Target: sugar fermentation stimulation protein homolog from Alteromonadaceae

Target sequence: MLKFESPLIEAVLIKRYKRFLADVELDNGELITVHCPNTGSMTNCAQPGWKVLLSKSANKKRKYAHTWELAINDDGHWIGINTNNANKIVKAALQQRKIIELAEYGQITPEYRVGESRIDFFMQADGMPDCYLEVKSMTLCENSLGLFPDSVTQRGTKHANELAELAKAGHKAVLLFCAQHSGILHFNIARHIDEKYAHAVSEAQKVGVEVICYGCNFSSDFIELAQSIPIAD

Starting binder sequence: DPYLYDLLENLQHAIDQLAMRVPEVDDAEAERLLAAHRRRNAGLHRRFLRRARRVGGREARDAARELASIEQDFMDSLFDDGVQ

This is the structural model for those sequences.
Amino acid sequence: MLKFESPLIEAVLIKRYKRFLADVELDNGELITVHCPNTGSMTNCAQPGWKVLLSKSANKKRKYAHTWELAINDDGHWIGINTNNANKIVKAALQQRKIIELAEYGQITPEYRVGESRIDFFMQADGMPDCYLEVKSMTLCENSLGLFPDSVTQRGTKHANELAELAKAGHKAVLLFCAQHSGILHFNIARHIDEKYAHAVSEAQKVGVEVICYGCNFSSDFIELAQSIPIAD
Amino acid sequence: DPYLYDLLENLQHAIDQLAMRVPEVDDAEAERLLAAHRRRNAGLHRRFLRRARRVGGREARDAARELASIEQDFMDSLFDDGVQ
């Protein structure tokens, strides 16, 4: 599991701005600015008035001492804001063999270089094809349907095509969606947002790329990978 | 121009990766990361500038403004300015 050094601090979101900043109100009424560790559009993740959960850095040189880790929406669903956490959550789950499709792989190399590209995880096991795993954080949720991407993603399309080439070469190639929204019960590719990405993923699946999705359990103390999430019809 | 926006996207990605990592490390490591970024991305930045000059007009100005905005947002997110 991804364990926070200290229990996360509760606050209320006022606004997100300038890509990497958010203003929040602490329980004592103090207004502070925090670091927002998310490079995406954060569709339906950043509504003013929502409860947010913050980590605090021991590094006193930080301009903004706090990092926005989690949000809780009006429906009581937990949302993972910090996109750096997806790979940490998945790495812990791989080490604990919690991902059934990958449970036979005992040798795990994060951030593995393949030519000019970098794959999130490279995994090996005796008698098994080498495995290449890409991880995507998924936070867009529409009526319990998890969707990726939340905006057009040329980088995501490139990764899907790279996985397809690895599968054609006889490797095990896996695209894993880390569903960092507790309301997600089934998932799909957001074709209505990025048709080229949806096509690239479909073509990758035709040549053997596996597409899987796993949910998370959230608390103020940790985030851990939970159960597999089925594809929507 | 798709090539101009591809270069912008790559520069944005490099800056975003720094913005996500620099706050998590000490000052010495932050300085090393910033120096390495400048060295590794100088060629990409020069290609962006050359392509923007070739494209010209509103499209080039919009792309340059977007890059400047990303860079300013990054600078605003850094620690080590002594505020409060």

All structures and changes in binding described here are computational predictions, and none has been checked by experiment.

## Trial 1: D6L+D76E

The binder mutations D6L+D76E are predicted to be beneficial relative to the starting design. In helix 1, D6 only grazes target Q154, whereas leucine lies against target Q154, R155 and K158, whose side chains offer hydrocarbon stems. In helix 3, E76 keeps the salt bridge to target K18 but loses a backbone hydrogen bond to target K63. Binder E9 also gains contacts with target T153 and Q154, and binder D16 a hydrogen bond to target T39. Neither mutation can be credited alone, and both enter the reference, the best design so far, on which each trial builds.

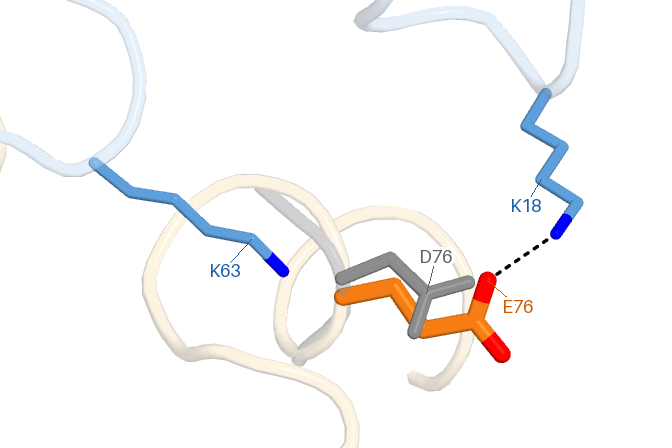
Binder D76E beside target K18 and K63, with the old side chain gray, the new one orange and target residues blue. Each close-up shows one of several predicted models, with close polar atoms joined by dashes; only those that persist from model to model count as bonds in the text.

## Trial 2: L6S+E9D

Against the reference, L6S+E9D is computed to be unfavorable. Of leucine's partners, serine retains only target K158. The shorter D9 trades hydrogen bonds to the backbone of target Q154 and R155 for a salt bridge with R155 and a hydrogen bond to target H159. Binder Y5 and N10 find new partners, but N10 and H13 let go of target R155. The rearranged contacts apparently do not make up for those lost, and the pair is dropped.

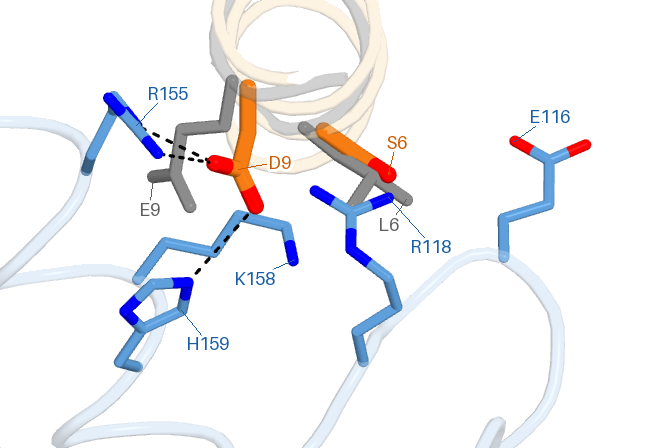
L6S+E9D, with the old binder laid onto the new pose, near target E116, R118, R155, K158 and H159.

## Trial 3: E66D

E66D is predicted to be neutral, so the reference stands. Shortening this helix 3 side chain reduces a salt bridge with target R19 to a marginal contact, and binder H13 loses its hydrogen bond to target R155. Neither interaction seems essential, in the first case perhaps because binder S69 and D73 also engage target R19.

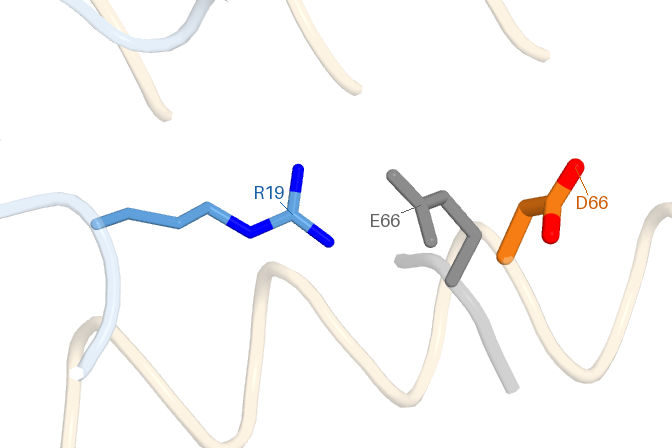
Binder E66D next to target R19.

## Trial 4: L6M

L6M is predicted to be deleterious and is not kept. Methionine makes a backbone hydrogen bond to target Q154 but gives up leucine's packing across target Q154, R155 and K158. Farther away, binder P23 and E24 lose polar contacts with target R62, while target R19 loses its bond to binder S69 and gains a salt bridge with binder D16. Both side chains are hydrophobic, which suggests that leucine's branched shape matters here.

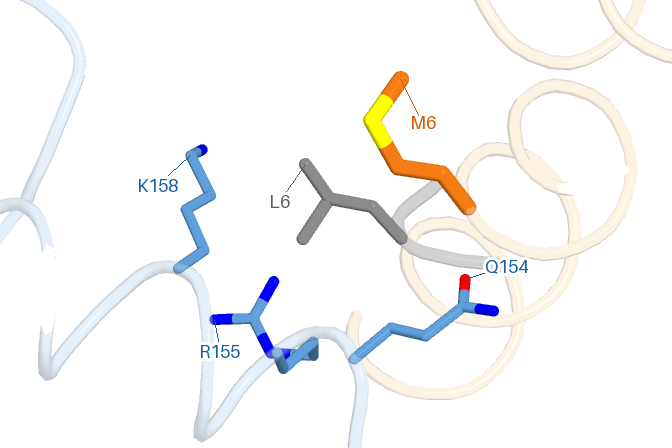
Binder L6M with target Q154, R155 and K158.

## Trial 5: S77V

The effect of S77V is computed to be neutral. Like serine, valine at this helix 3 position rests against target F20 and L21, and it adds packing with target Y64 and a backbone hydrogen bond to target K63. The nonpolar neighbors suit valine, yet the extra contacts bring no predicted gain. The reference keeps S77.

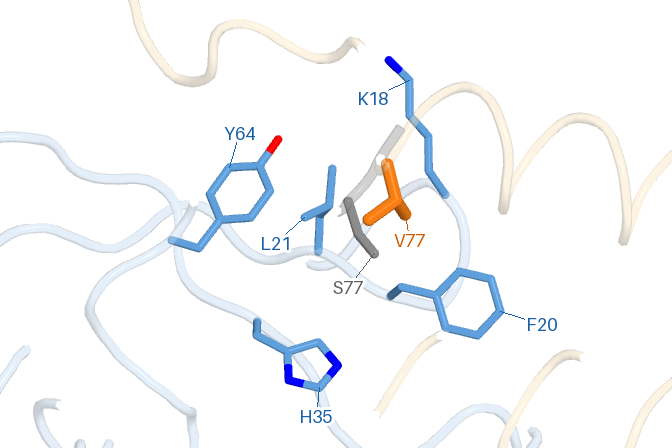
Binder S77V among target K18, F20, L21, H35 and Y64.

## Trial 6: I70S

I70S, in helix 3, is computed to be unfavorable. Isoleucine lies against target R19, while serine hydrogen-bonds to it. That arginine loses its bonds to binder S69 and D73, and the salt bridge from binder E24 to target R62 also goes, although binder D16 and S77 gain polar contacts. A likely reading is that isoleucine's bulk positions the arginine for its other partners. I70 stays.

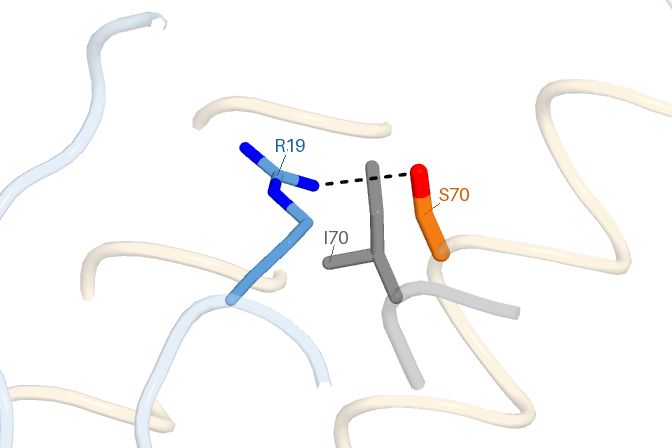
Binder I70S beside target R19.

## Trial 7: V25Q

V25Q is predicted to be strongly deleterious and is discarded. Valine sits in the loop after helix 1 and only brushes target N59. The variant cannot be placed reliably on the target, so contacts cannot explain the result. Valine may support the binder's own shape in a way that the longer, polar glutamine cannot, but this is conjecture.

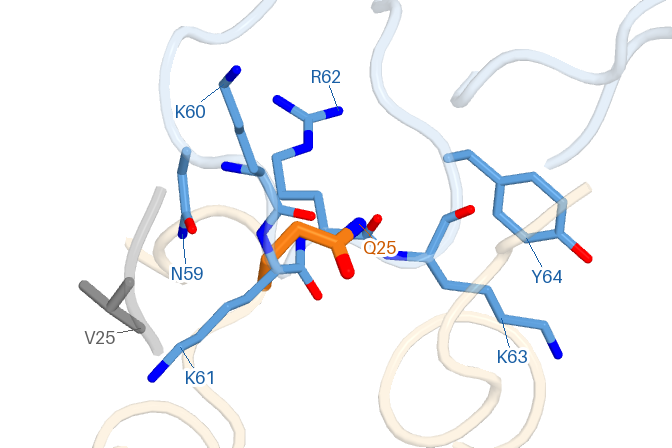
The V25Q variant laid onto the earlier design's pose, beside target N59 through Y64.

## Trial 8: M20Y

For M20Y, the change is predicted to be neutral. Methionine in helix 1 contacts target P37 and N84, and tyrosine keeps only N84. The site appears to have room for an aromatic ring without rewarding it, and M20 remains in the reference.

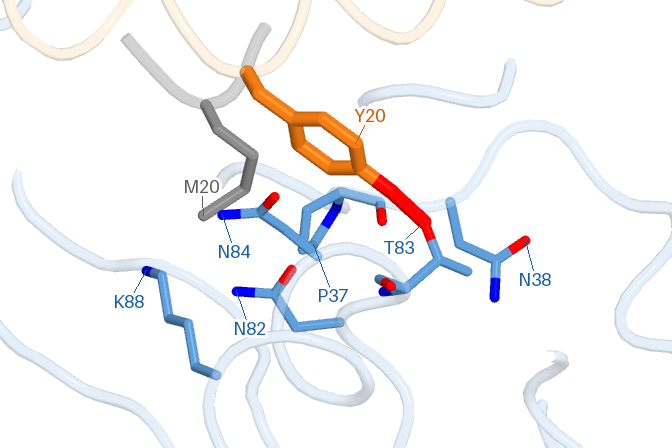
Binder M20Y near target P37, N38, N82, T83, N84 and K88.

## Trial 9: L6D+E9W

Together, L6D+E9W are computed to be unfavorable. D6 has no persistent target partner, and W9 only skims target Q154, giving up glutamate's packing and its hydrogen bonds to the target backbone. Binder N10 and H13 lose their hydrogen bonds to target R155, and binder E24 its salt bridge with target R62. Aspartate lacks leucine's nonpolar surface and tryptophan lacks glutamate's acceptor oxygens, so either could be responsible. Neither is carried forward.

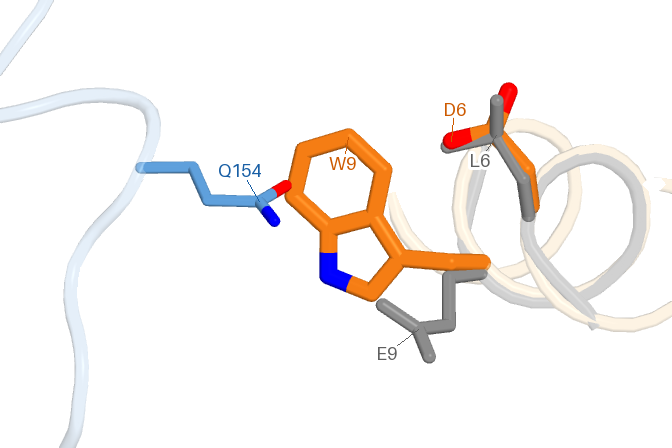
L6D+E9W near target Q154, with the old binder laid onto the new pose.

## Trial 10: D73F

D73F is predicted to be deleterious, leaving the reference unchanged. From helix 3, aspartate touches target K18 and F20 and forms a salt bridge with target R19, whereas phenylalanine keeps only K18. Binder S69, F74 and E24 also lose interactions with target R19, F20 and R62, respectively. Despite the nearby aromatic ring, this basic stretch of the target seems to prefer a small acid.

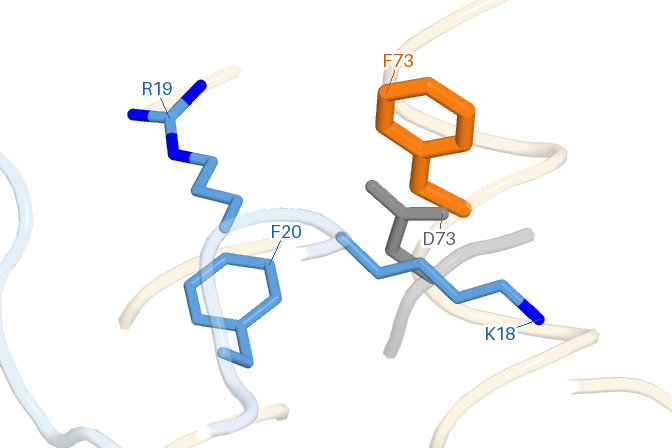
Binder D73F with target K18, R19 and F20.

## Trial 11: P23I

P23I is computed to be strongly favorable and joins the reference. Both residues, near the end of helix 1, lean on target H35. Proline's backbone hydrogen bond to target R62 disappears, as does the hydrogen bond from binder H13 to target R155, while binder E24 gains one to target N59. These modest exchanges hardly explain so large an effect. Isoleucine restores the backbone NH that proline lacks, so it may steady the helix end while presenting a larger nonpolar surface.

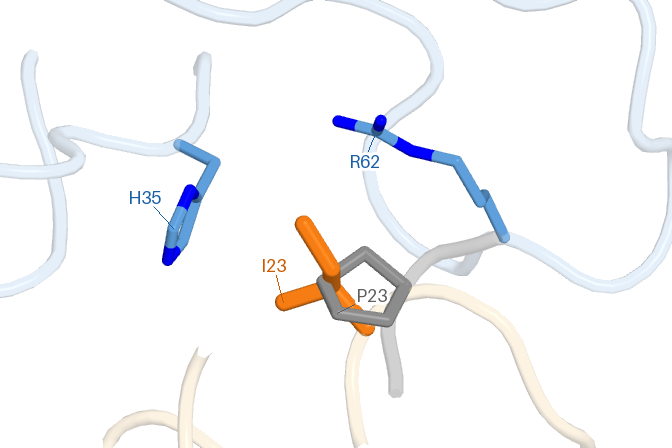
Binder P23I beside target H35 and R62.

## Trial 12: M20E+I23L

The combination M20E+I23L is predicted to be strongly deleterious and is set aside. E20 retains target N84 but loses methionine's contacts with target H35 and P37. L23 still meets target H35 and adds target R62, while binder I70 comes away from target F20. Partly burying a charge at position 20 could be costly, as could altered branching at position 23, and this trial cannot separate the two.

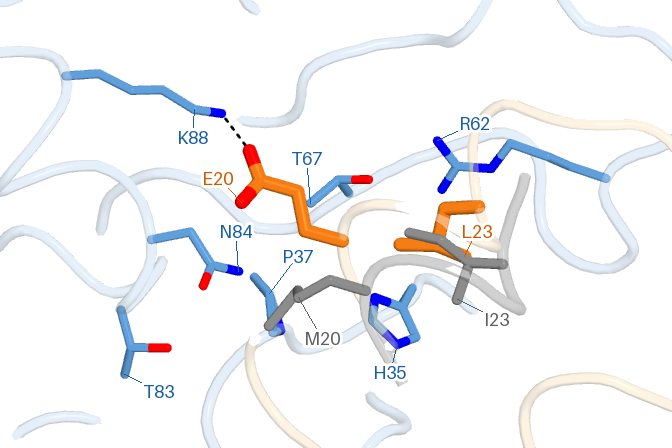
Binder M20E+I23L among target H35, P37, R62, T67, T83, N84 and K88.

## Trial 13: M20T

M20T is computed to be neutral. The shorter threonine no longer reaches target H35 or P37 and makes only slight contact with target N84. Methionine's packing therefore seems to contribute little, and its loss alone is unlikely to explain the previous trial. The reference is unchanged.

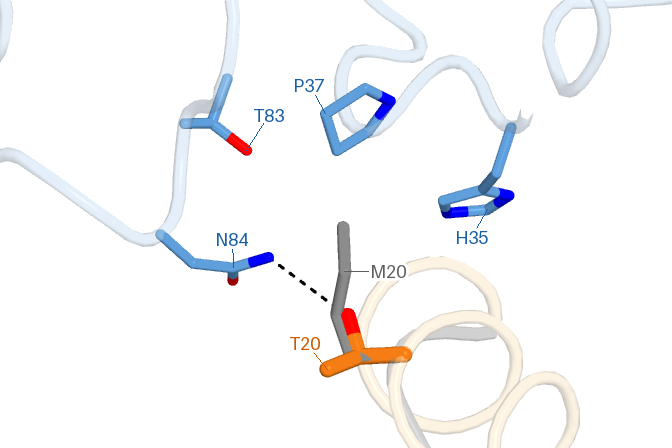
Binder M20T with target H35, P37, T83 and N84.

## Trial 14: G82W

G82W, in the binder's C-terminal loop, is computed to be highly unfavorable. Glycine lies at the fringe of target Y17, T33 and Y64. With tryptophan the binder shifts, and the ring merely grazes target N59 and K61. Binder Q12, D16 and M20 pick up contacts, but the hydrogen bonds from binder D16 to target T39 and from binder E24 to target N59 break. Glycine's small size or backbone freedom may be needed here, and it is retained.

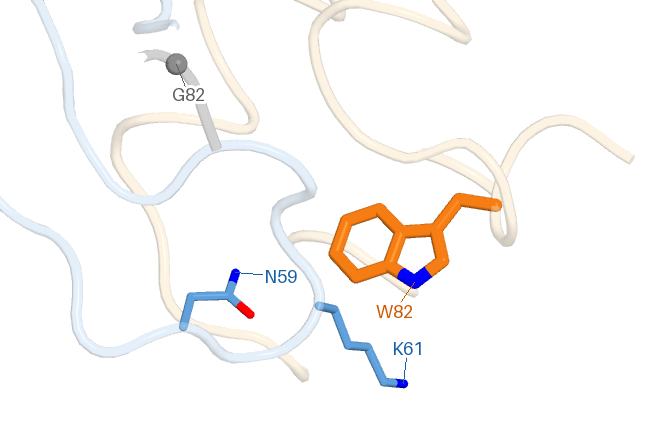
G82W near target N59 and K61, with the old binder laid onto the new pose.

## Trial 15: L78F

L78F is predicted to be beneficial and becomes part of the reference. Leucine in helix 3 offers a backbone hydrogen bond to target K63, whereas phenylalanine settles against target F20 and Y64. Binder I23 gains contact with target R62, and binder S69 and S77 gain backbone hydrogen bonds to target R19 and Y64, respectively. Aromatic packing and these additions plausibly outweigh the contacts lost between binder M20 and target P37 and between binder D80 and target K18 and L21.

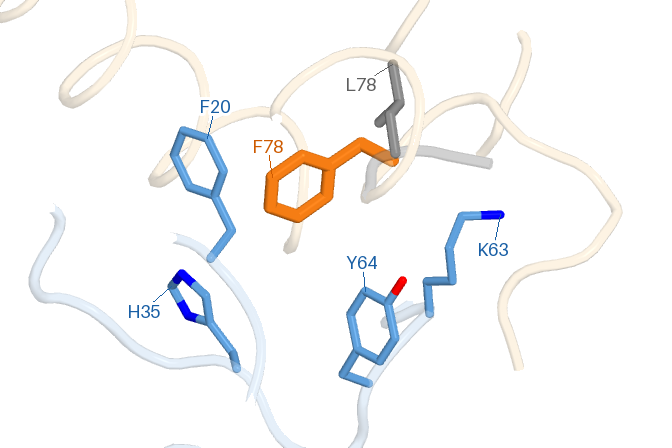
Binder L78F among target F20, H35, K63 and Y64.

## Trial 16: H13R

In helix 1, H13R is predicted to be neutral. Arginine lies against target R155 as histidine does, but brings a positive charge close to it. Arginines can stack despite their like charges, which may explain the tolerance. H13 stays in the reference.

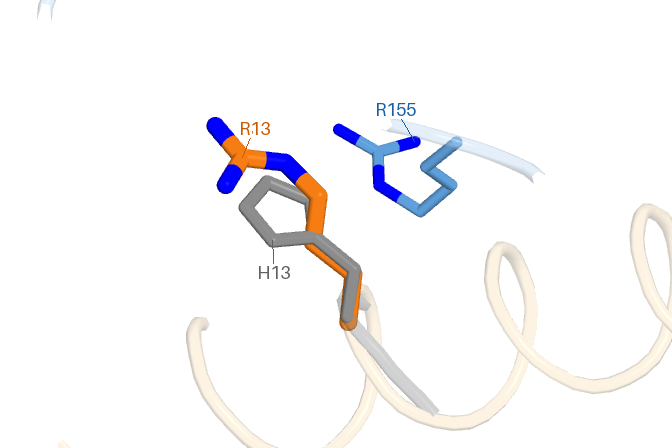
Binder H13R next to target R155.

## Trial 17: M20N

M20N is computed to be neutral and is not adopted. Asparagine exchanges methionine's packing against target H35 and N84 for a hydrogen bond to N84. Along with tyrosine and threonine, it suggests that this position accepts uncharged side chains of quite different sizes.

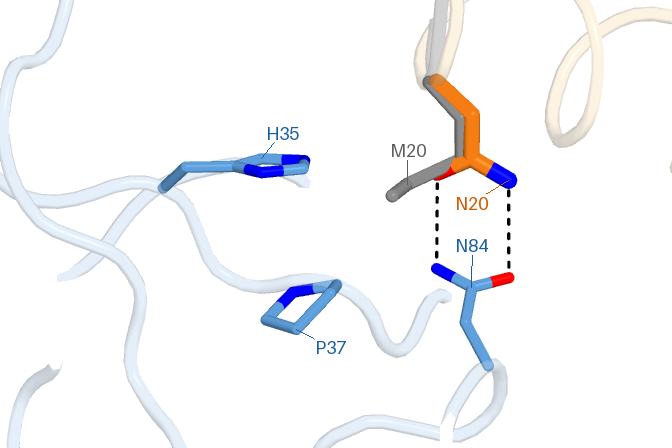
Binder M20N with target H35, P37 and N84.

## The resulting design

The best design carries D6L+P23I+D76E+L78F. Its interface is modelled with confidence, and its predicted binding is far more favorable than that of the starting design.

Final binder sequence: DPYLYLLLENLQHAIDQLAMRVIEVDDAEAERLLAAHRRRNAGLHRRFLRRARRVGGREARDAARELASIEQDFMESFFDDGVQ

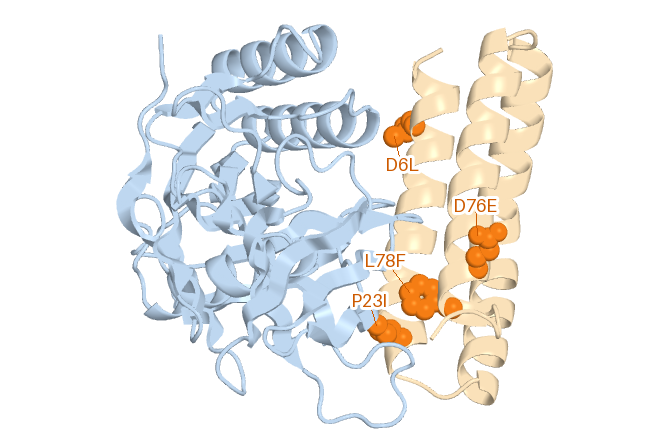
The whole final complex, with the target pale blue, the binder pale orange and side chains that differ from the start as orange spheres.

## What this target wants from a binder

At the target's T153 to K158 stretch, the predictions favor leucine at binder position 6 together with glutamate at 9, which reaches the target backbone. Even methionine is a poorer substitute for L6. The case for E9 is less direct, since it changes only alongside position 6.

At the other end of helix 1, they favor isoleucine over proline at binder position 23, against target H35, R62 and Y64. This is the largest predicted gain from a single mutation. Next to it, binder E24 bonds to target N59 and R62. Its salt bridge disappears in several unfavorable variants, although E24 itself is never varied.

On binder helix 3, the favored pattern is nonpolar bulk at 70 and a small acid at 73 around target R19, with an aromatic ring at 78 against target F20 and Y64. An acid at binder position 76 pairs with target K18, but glutamate's advantage over aspartate is not isolated.

Binder positions 13, 66 and 77 tolerate the substitutions tried, and position 20 accepts varied uncharged residues, so added contacts alone are a poor guide. The predictions argue against serine at 70, phenylalanine at 73 and the M20E+I23L pair. They also favor preserving binder V25 and G82: these loop residues scarcely meet the target, yet the larger replacements tried carry heavy predicted penalties.